# Supplementary Note: Sequence Variants of a Minibinder against a Copper-Transporting P-type ATPase

The target is a copper-transporting P-type ATPase, possibly represented here by a single domain.

Target sequence: MYTILMKHIDPVCGMVVKEETAKGTYEYKGTTYYFCSESCLNAFKADPEKYLKEGPMGHMPQEEK

Starting binder sequence: SIDYLRVAERANELLMENEDFMNRLLEIESEEMARMRARMLQRRLVERIMREFGVESEEDRRRLHRFAMMFFGEEMRDFMEFWRRKNQ

In silico complex, binder last:
Amino acid sequence: MYTILMKHIDPVCGMVVKEETAKGTYEYKGTTYYFCSESCLNAFKADPEKYLKEGPMGHMPQEEK
Amino acid sequence: SIDYLRVAERANELLMENEDFMNRLLEIESEEMARMRARMLQRRLVERIMREFGVESEEDRRRLHRFAMMFFGEEMRDFMEFWRRKNQ
Repeated sequence: MYTILMKHIDPVCGMVVKEETAKGTYEYKGTTYYFCSESCLNAFKADPEKYLKEGPMGHMPQEEK
Repeated sequence: SIDYLRVAERANELLMENEDFMNRLLEIESEEMARMRARMLQRRLVERIMREFGVESEEDRRRLHRFAMMFFGEEMRDFMEFWRRKNQ
């Protein structure tokens, strides 16, 4: 049987993140956020409201490959 | 501007609404046919997102389309890996 599990969005880069492969998590105002990299985690921790106001910004070059 | 967190939330809902359909695809014995049906679902869900989150600028439309393709594409890739394990 195939089960649809919720996928999360890295609020910094906009990449889809699965809980089992997330490189980090961070709880902010009662919500747990999942991150594709420590770089994104650190950027969010430094200024969460910046990323939550407009949603994900820009993509890293990796998506182009 | 695009609210990607709202888009992702909606996309998760759409996927969950199609869980039964995807489980029926596990009964397809041809990998080519299973993959074709999964890609058809992906296109349908992407079109649904593009319609529900009507954006006006061409750049925002391309960004939203790329995001939706990626989001649903990740799920279809996971499905095909599961299909292969079940059928191989």

All structures and binding effects described below are computed rather than measured, and however plausible, they remain predictions only.

## Phe71Gln

This mutation replaces an aromatic residue on the binder's third helix. In the starting design, which serves as the first baseline, Phe71 lies against target residues Lys7, Ile9 and Val16, all on strands. The variant is predicted to diminish binding plainly, and the baseline is retained. The model gives no reliable placement for Gln71, so its contacts cannot be read. A likely reason is that a polar amide is a poor substitute for an aromatic ring beside Ile9 and Val16.

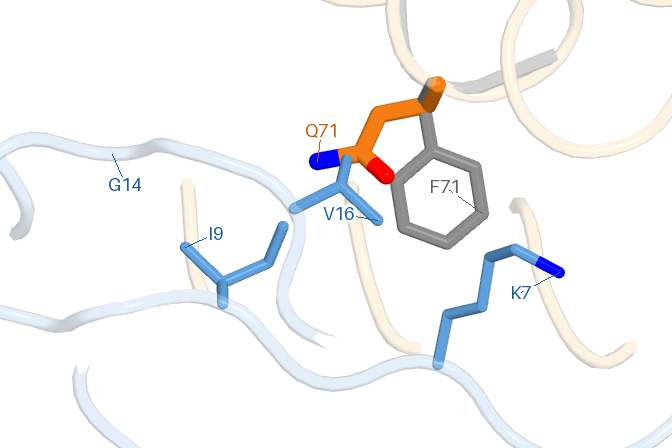
Close-up of Phe71Gln laid onto the earlier design's pose, with the old side chain in gray, the new one in orange, and target residues Lys7, Ile9, Gly14 and Val16 in blue. Only one of the repeated predictions is pictured each time, with dashes for its possible hydrogen bonds; the discussion ignores those that don't recur across predictions.

## Leu26Asn

Leu26 sits on the binder's first helix, where it only grazes Met1 and Tyr2 in the target's N-terminal loop. Replacing it with asparagine is predicted to be tolerated, with computed binding essentially unchanged, and the baseline stays as it was. Asn26 makes only slight contact with target Tyr2. Nearby, binder Leu15 gains a contact with target Ile4 while binder Met16 loses one. The small effect probably reflects how little the original side chain contributes in this baseline.

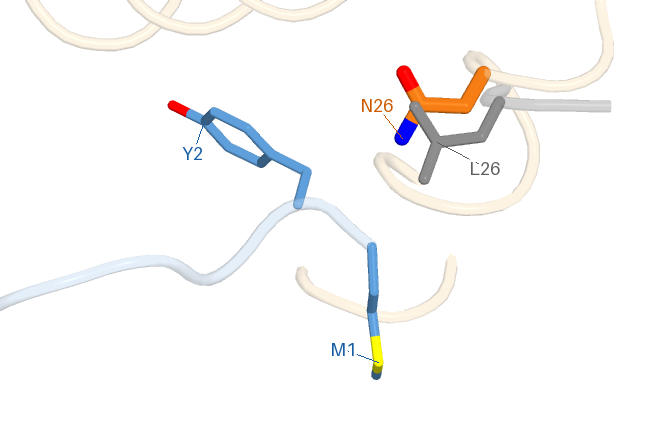
Close-up of Leu26Asn with target residues Met1 and Tyr2.

## Glu75Tyr

Glu75, on the third helix, is well connected in the baseline. It hydrogen-bonds to target Tyr2, partly through its own backbone, forms a salt bridge with target Lys7, and also touches target Ile4. Exchanging it for tyrosine is predicted to boost binding strongly, and the variant becomes the new baseline.

Tyr75 gives up the salt bridge but contacts target Ile4, Met6 and Lys7, and its side chain hydrogen-bonds to the backbone of Lys7. The aromatic ring may gain more from the nonpolar Ile4 and Met6 than the lost charge pairing costs, at least in this sequence context.

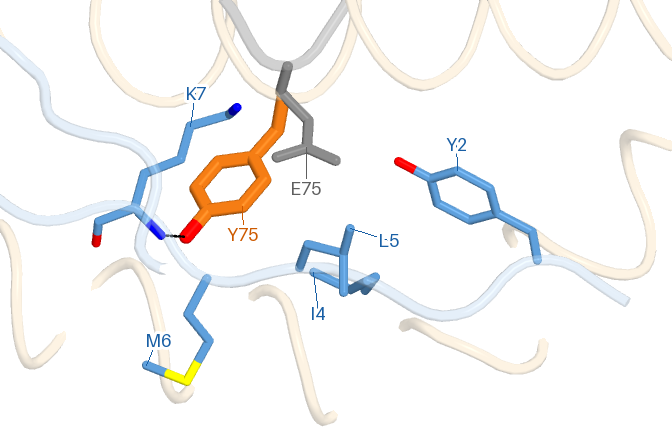
Close-up of Glu75Tyr with target residues Tyr2, Ile4, Leu5, Met6 and Lys7.

## Met16Glu/Glu74Ala/Phe79Val

Three mutations are combined on the Tyr75 baseline. Met16, on the first helix, touches target Ile4. On the third helix, Glu74 contacts target Lys7 and Val16, and Phe79 rests against target Tyr2. Together the changes are predicted to be severely damaging, and the baseline is kept. No dependable pose emerges, so the new contacts are unknown. The combination alone cannot show which mutation is responsible.

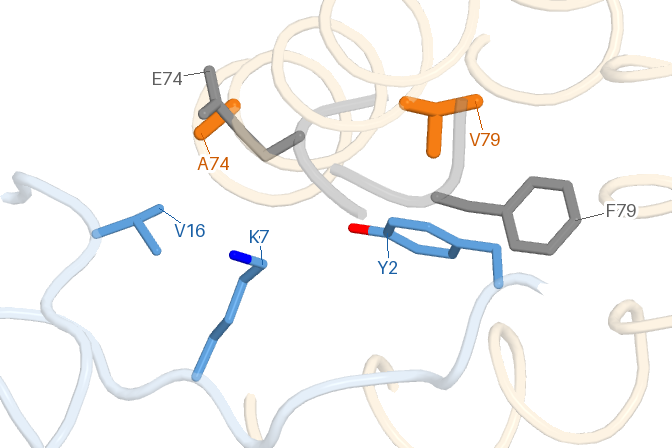
Close-up of Glu74Ala and Phe79Val with target residues Tyr2, Lys7 and Val16.

## Phe79Val

Here one of those mutations is tested by itself. Phe79 contacts target Tyr2, and valine keeps the hydrophobic character while removing the ring and much of the bulk. Computed binding goes down sharply, so the baseline does not change. Again the model offers no trustworthy pose. The loss of aromatic surface next to Tyr2 is a reasonable explanation, and this single mutation could be enough to account for the failure of the preceding triple variant.

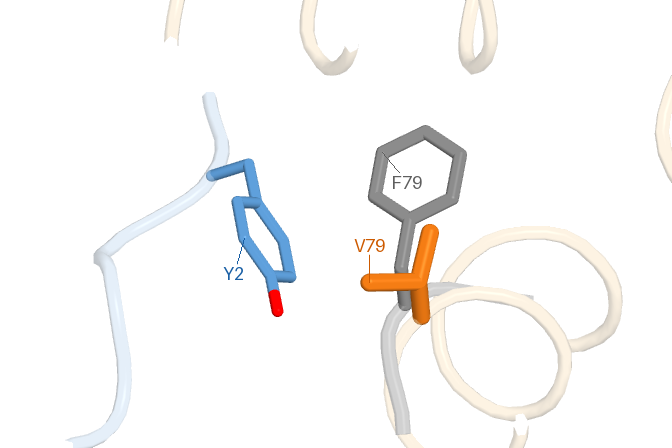
Close-up of Phe79Val with target residue Tyr2.

## Arg63Asn/Phe67Leu/Glu74Lys

All three positions lie on the third helix. In the baseline, Arg63 has no steady contact with the target, Phe67 touches target Ile9 and Met60, and Glu74 lies near target Lys7 and Val16. The combined variant is expected to reduce affinity greatly, and the baseline remains in place. Its pose is too uncertain to interpret. Glu74Lys sets a positive charge near the positively charged Lys7, which may contribute, but the three effects are not separated.

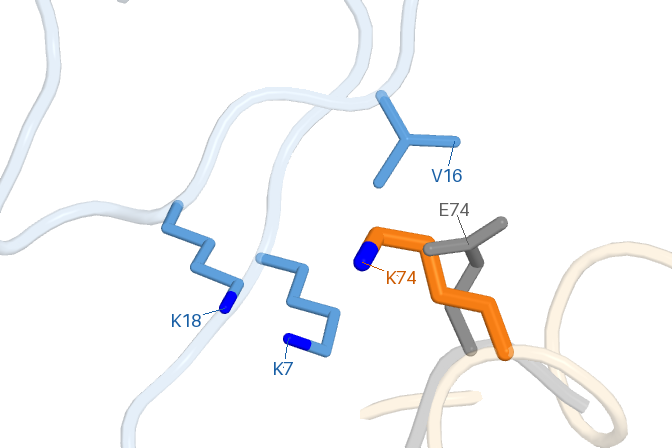
Close-up of Glu74Lys laid onto the earlier design's pose, with target residues Lys7, Val16 and Lys18.

## Phe82Arg

Phe82, near the end of the third helix, covers target residues Met1 and Tyr2. Arginine replaces its ring with a long, positively charged chain. The mutation is predicted to be highly damaging and is not carried forward. No confident arrangement of Arg82 is obtained. A positive charge may suit this region poorly, since the target already presents Lys7 and Lys18 along the same helix's footprint.

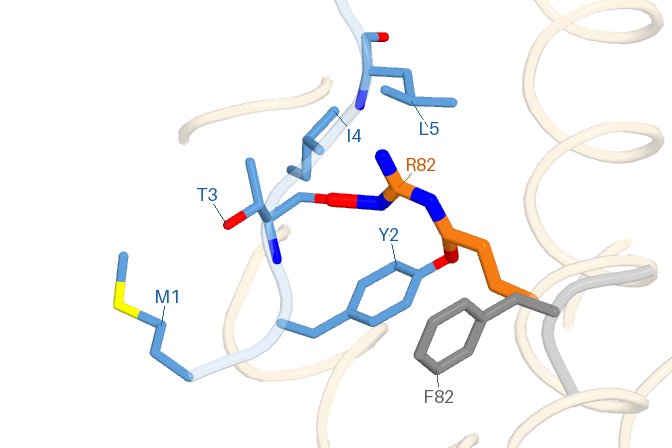
Close-up of Phe82Arg with target residues Met1, Tyr2, Thr3, Ile4 and Leu5.

## Met16Glu

This mutation, seen earlier in a triple variant, is now made alone. Met16 contacts target Ile4 from the first helix. Changing it to glutamate leaves computed binding about level, and the baseline is unchanged. Glu16 touches target Met6 instead of Ile4. The position appears able to accept a charged side chain, perhaps because glutamate is still long enough to reach the target loop. On its own, then, this change does not explain the triple variant's collapse.

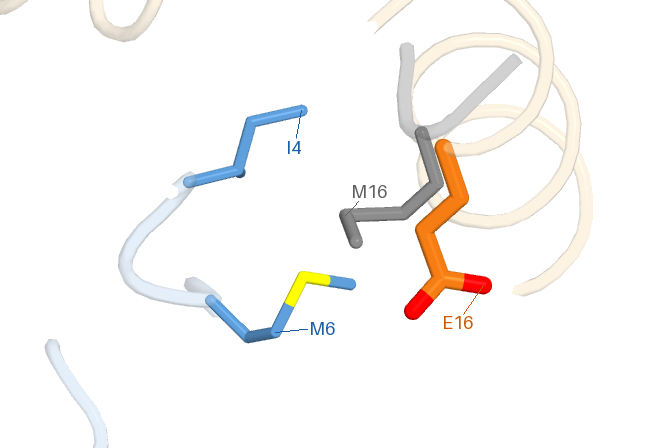
Close-up of Met16Glu with target residues Ile4 and Met6.

## Met22Leu/Met70Glu/Tyr75Glu

Met22, on the first helix, contacts target Tyr2 and Ile4, while Met70, on the third, touches target Val16. Tyr75 contacts Ile4, Met6 and Lys7; its mutation restores the glutamate of the starting design. The set is predicted to diminish binding severely, leaving the baseline as before.

Leu22 keeps only Tyr2, and Glu70 has no steady contact. Glu75 recovers its hydrogen bonds to Tyr2 and its salt bridge with Lys7. Placing a charge at position 70, beside nonpolar Val16, is a plausible liability, though the combination does not prove it.

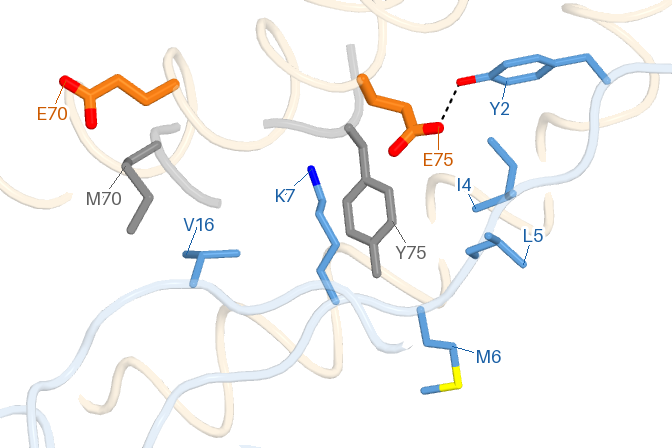
Close-up of Tyr75Glu and Met70Glu with target residues Tyr2, Ile4, Leu5, Met6, Lys7 and Val16.

## Met16Glu/Met22Leu/Tyr75Glu

This variant shares two mutations with the previous one but leaves Met70 intact and adds Met16Glu. The baseline contacts are the same: Met16 with target Ile4, Met22 with Tyr2 and Ile4, and Tyr75 with Ile4, Met6 and Lys7. Computed binding goes down plainly, though not as far as in the preceding set, and the baseline stands.

Glu16 still touches Ile4, Leu22 retains only Tyr2, and Glu75 regains its polar contacts with Tyr2 and Lys7. Since Met16Glu is tolerated alone, suspicion falls on the other two changes, separately or together.

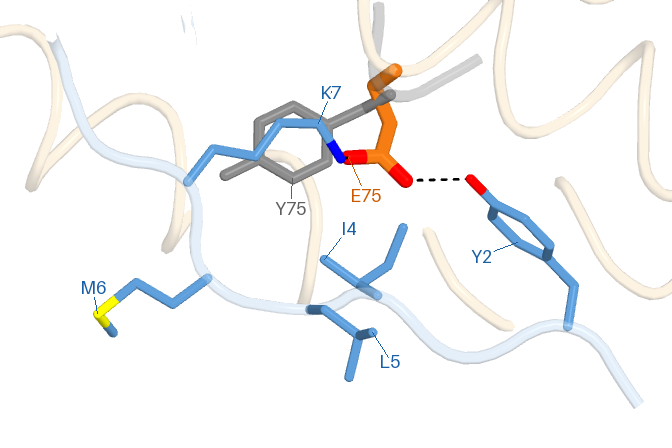
Close-up of Tyr75Glu with target residues Tyr2, Ile4, Leu5, Met6 and Lys7.

## Phe67Ile/Tyr75Glu/Phe82Glu

Three aromatic residues on the third helix are replaced at once. Phe67 touches target Ile9 and Met60, Tyr75 contacts Ile4, Met6 and Lys7, and Phe82 covers Met1 and Tyr2. The combination is predicted to be advantageous by a clear margin and becomes the new baseline.

Ile67 only skims Ile9, and Glu82 keeps a contact with Tyr2. Glu75 again hydrogen-bonds to Tyr2 and pairs with Lys7, an interaction of opposite charges. Because Tyr75Glu also occurs in two unfavorable combinations, the gain cannot be assigned to it, and the contacts do not reveal how the three mutations share the benefit.

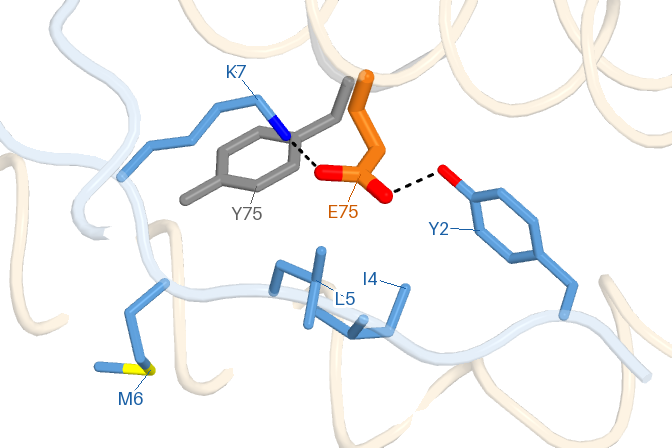
Close-up of Tyr75Glu with target residues Tyr2, Ile4, Leu5, Met6 and Lys7.

## Leu5Ala

Leu5 lies near the start of the first helix and, in the new baseline, touches target Thr31 on a strand. Trimming it to alanine is expected to enhance affinity plainly, and the baseline now carries Ala5. The smaller residue barely meets Thr31 and Tyr33.

Contacts appear elsewhere: binder Val7 reaches target Ile9, binder Ala8 reaches target His8, and the Arg63 side chain hydrogen-bonds to the backbone of target Glu54. Reduced bulk at position 5 may let these neighbors settle closer, although that is an inference.

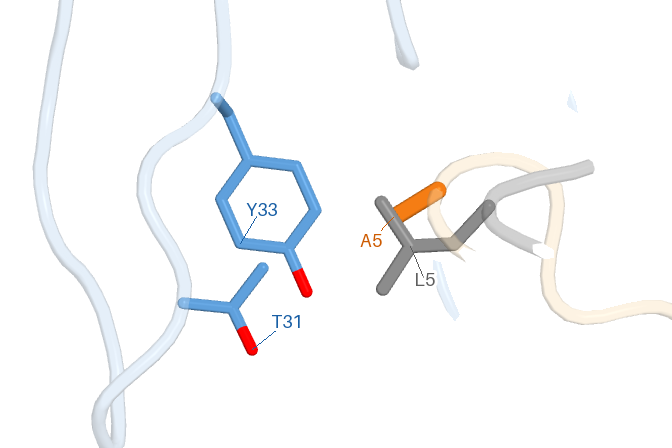
Close-up of Leu5Ala with target residues Thr31 and Tyr33.

## Tyr4Met

Tyr4, at the beginning of the first helix, contacts target Ile9 and Pro56. Methionine is also largely nonpolar but has no ring. The mutation is predicted to be damaging to a plain degree, and the baseline is retained. Met4 touches the same two target residues, so the direct contacts alone do not explain the loss. Binder Val7, Arg63 and Phe71 each lose a contact, and the missing aromatic surface may also matter.

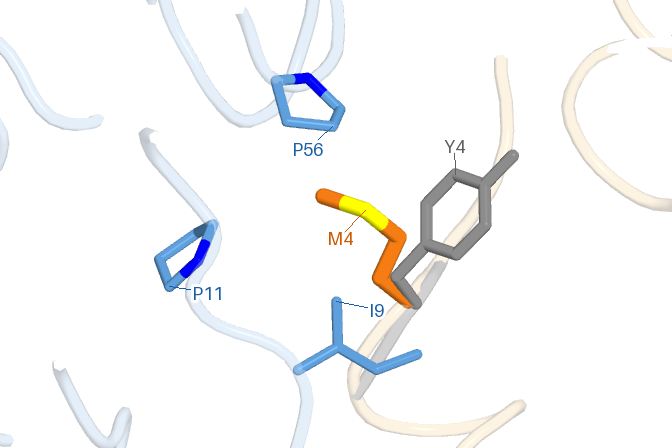
Close-up of Tyr4Met with target residues Ile9, Pro11 and Pro56.

## Glu19Lys

Glu19, on the first helix, touches target Ile4, and its side chain hydrogen-bonds to that residue's backbone. Lysine reverses the charge. Computed binding is nearly unmoved, and the baseline stays in place. Lys19 still touches Ile4 but loses the hydrogen bond, while small contact changes occur at binder Met22, Asn23 and Asp78. The retained contact with Ile4 may help to offset the lost polar interaction.

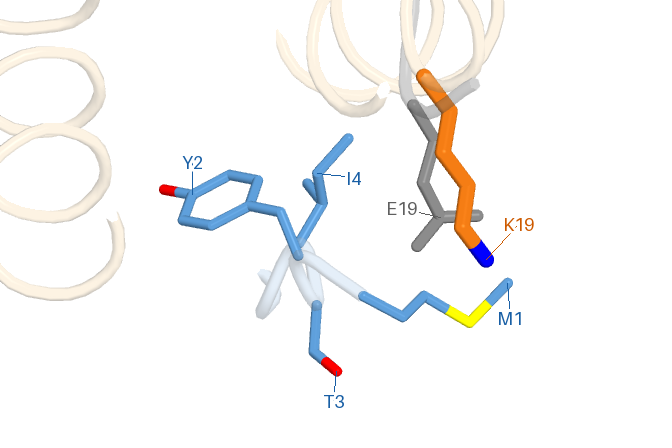
Close-up of Glu19Lys with target residues Met1, Tyr2, Thr3 and Ile4.

## Ile67Phe

In the current baseline, Ile67 contacts target Ile9 and Pro56. This mutation restores the starting design's phenylalanine while leaving the rest of the baseline intact. It is predicted to diminish binding severely, and isoleucine is kept. Phe67 holds on to Ile9 but exchanges Pro56 for Met57. Around it, binder Tyr4 and Val7 both lose Ile9, and binder Ala8 loses His8. The larger ring probably crowds its neighbors in this context.

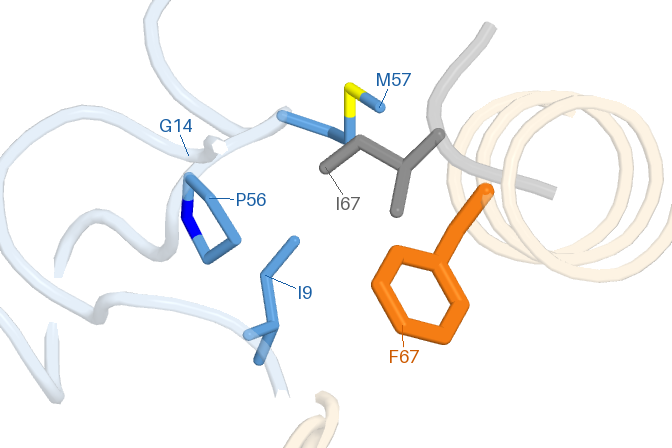
Close-up of Ile67Phe with target residues Ile9, Gly14, Pro56 and Met57.

## Ala8Ile/Glu19Ala/Asn23Gln

These mutations all fall on the first helix. Ala8 contacts target His8 and Ile9, Glu19 touches Ile4 and hydrogen-bonds to its backbone, and Asn23 does the same with Tyr2. The combined variant is predicted to be profoundly damaging, and the baseline is not replaced.

Ile8 keeps both contacts, Ala19 barely reaches Ile4, and Gln23 preserves the hydrogen bond to the Tyr2 backbone while adding Met1. Tyr4 and Val7 lose Ile9. Extra bulk at position 8 could be involved, but no mutation is isolated here.

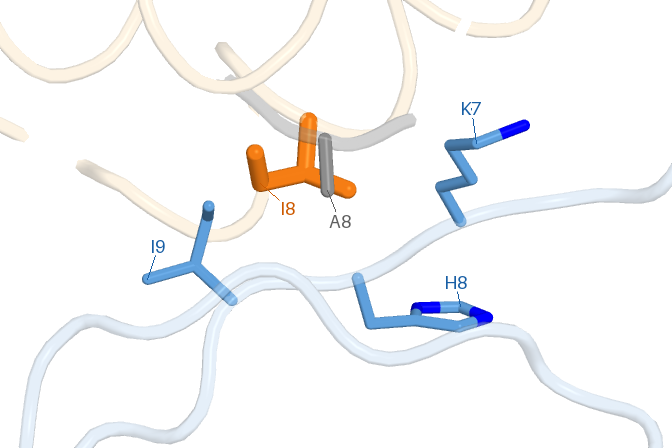
Close-up of Ala8Ile with target residues Lys7, His8 and Ile9.

## Final Design

The best design is the last baseline, which differs from the starting sequence by Leu5Ala, Phe67Ile and Phe82Glu. Position 75 is glutamate again. Overall, its predicted binding is far stronger than that of the starting design.

Final binder sequence: SIDYARVAERANELLMENEDFMNRLLEIESEEMARMRARMLQRRLVERIMREFGVESEEDRRRLHRIAMMFFGEEMRDFMEEWRRKNQ

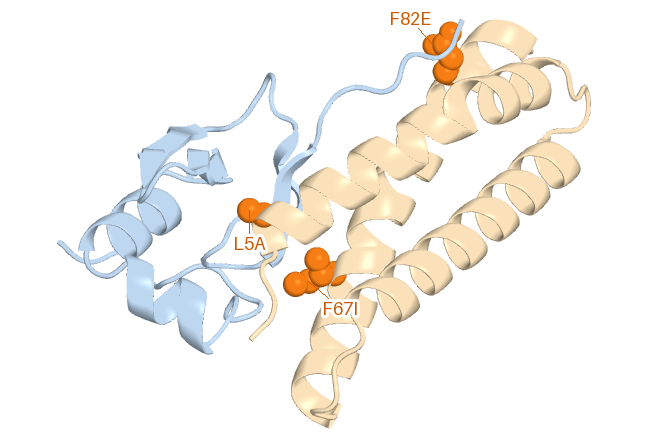
The whole final complex, with the target in pale blue, the binder in pale orange, and side chains that differ from the start as orange spheres.

## What This Target Wants from a Binder

The predictions favor two binder helices that cover the target's N-terminal loop and the adjoining strand residues Lys7 to Ile9. Aromatic side chains carry much of the third helix. Phe79 beside target Tyr2 and Phe71 across Lys7, Ile9 and Val16 are each supported by a damaging single mutation. At the start of the first helix, Tyr4 is likewise preferred to methionine near Ile9 and Pro56.

Size matters where the helices meet Ile9. Alanine is favored over leucine at position 5, and isoleucine over phenylalanine at position 67 in the final context. Leucine at 67 appears only in a failed combination, so its own effect is unknown. Keeping Ala8 small is prudent but untested in isolation.

Charge should complement the target's lysines. Glu75 and Asp78 form salt bridges in the final model, with Lys7 and with both Lys7 and Lys18 respectively. Position 75 depends on context, however: tyrosine is strongly favored in the starting background, yet glutamate belongs to the best design. At position 82, arginine is predicted to be damaging, whereas glutamate is accepted within a beneficial combination. Lysine at 74 and glutamate at 70 are best avoided provisionally, since both were seen only in failed sets.

Some positions are forgiving. Met16 accepts glutamate and Leu26 accepts asparagine in the earlier backgrounds where they were tested alone, and Glu19 accepts lysine in the final one. Asn23 hydrogen-bonds to the Tyr2 backbone and Met22 contacts Tyr2 and Ile4, but their substitutions were never isolated, so retaining both is the cautious choice.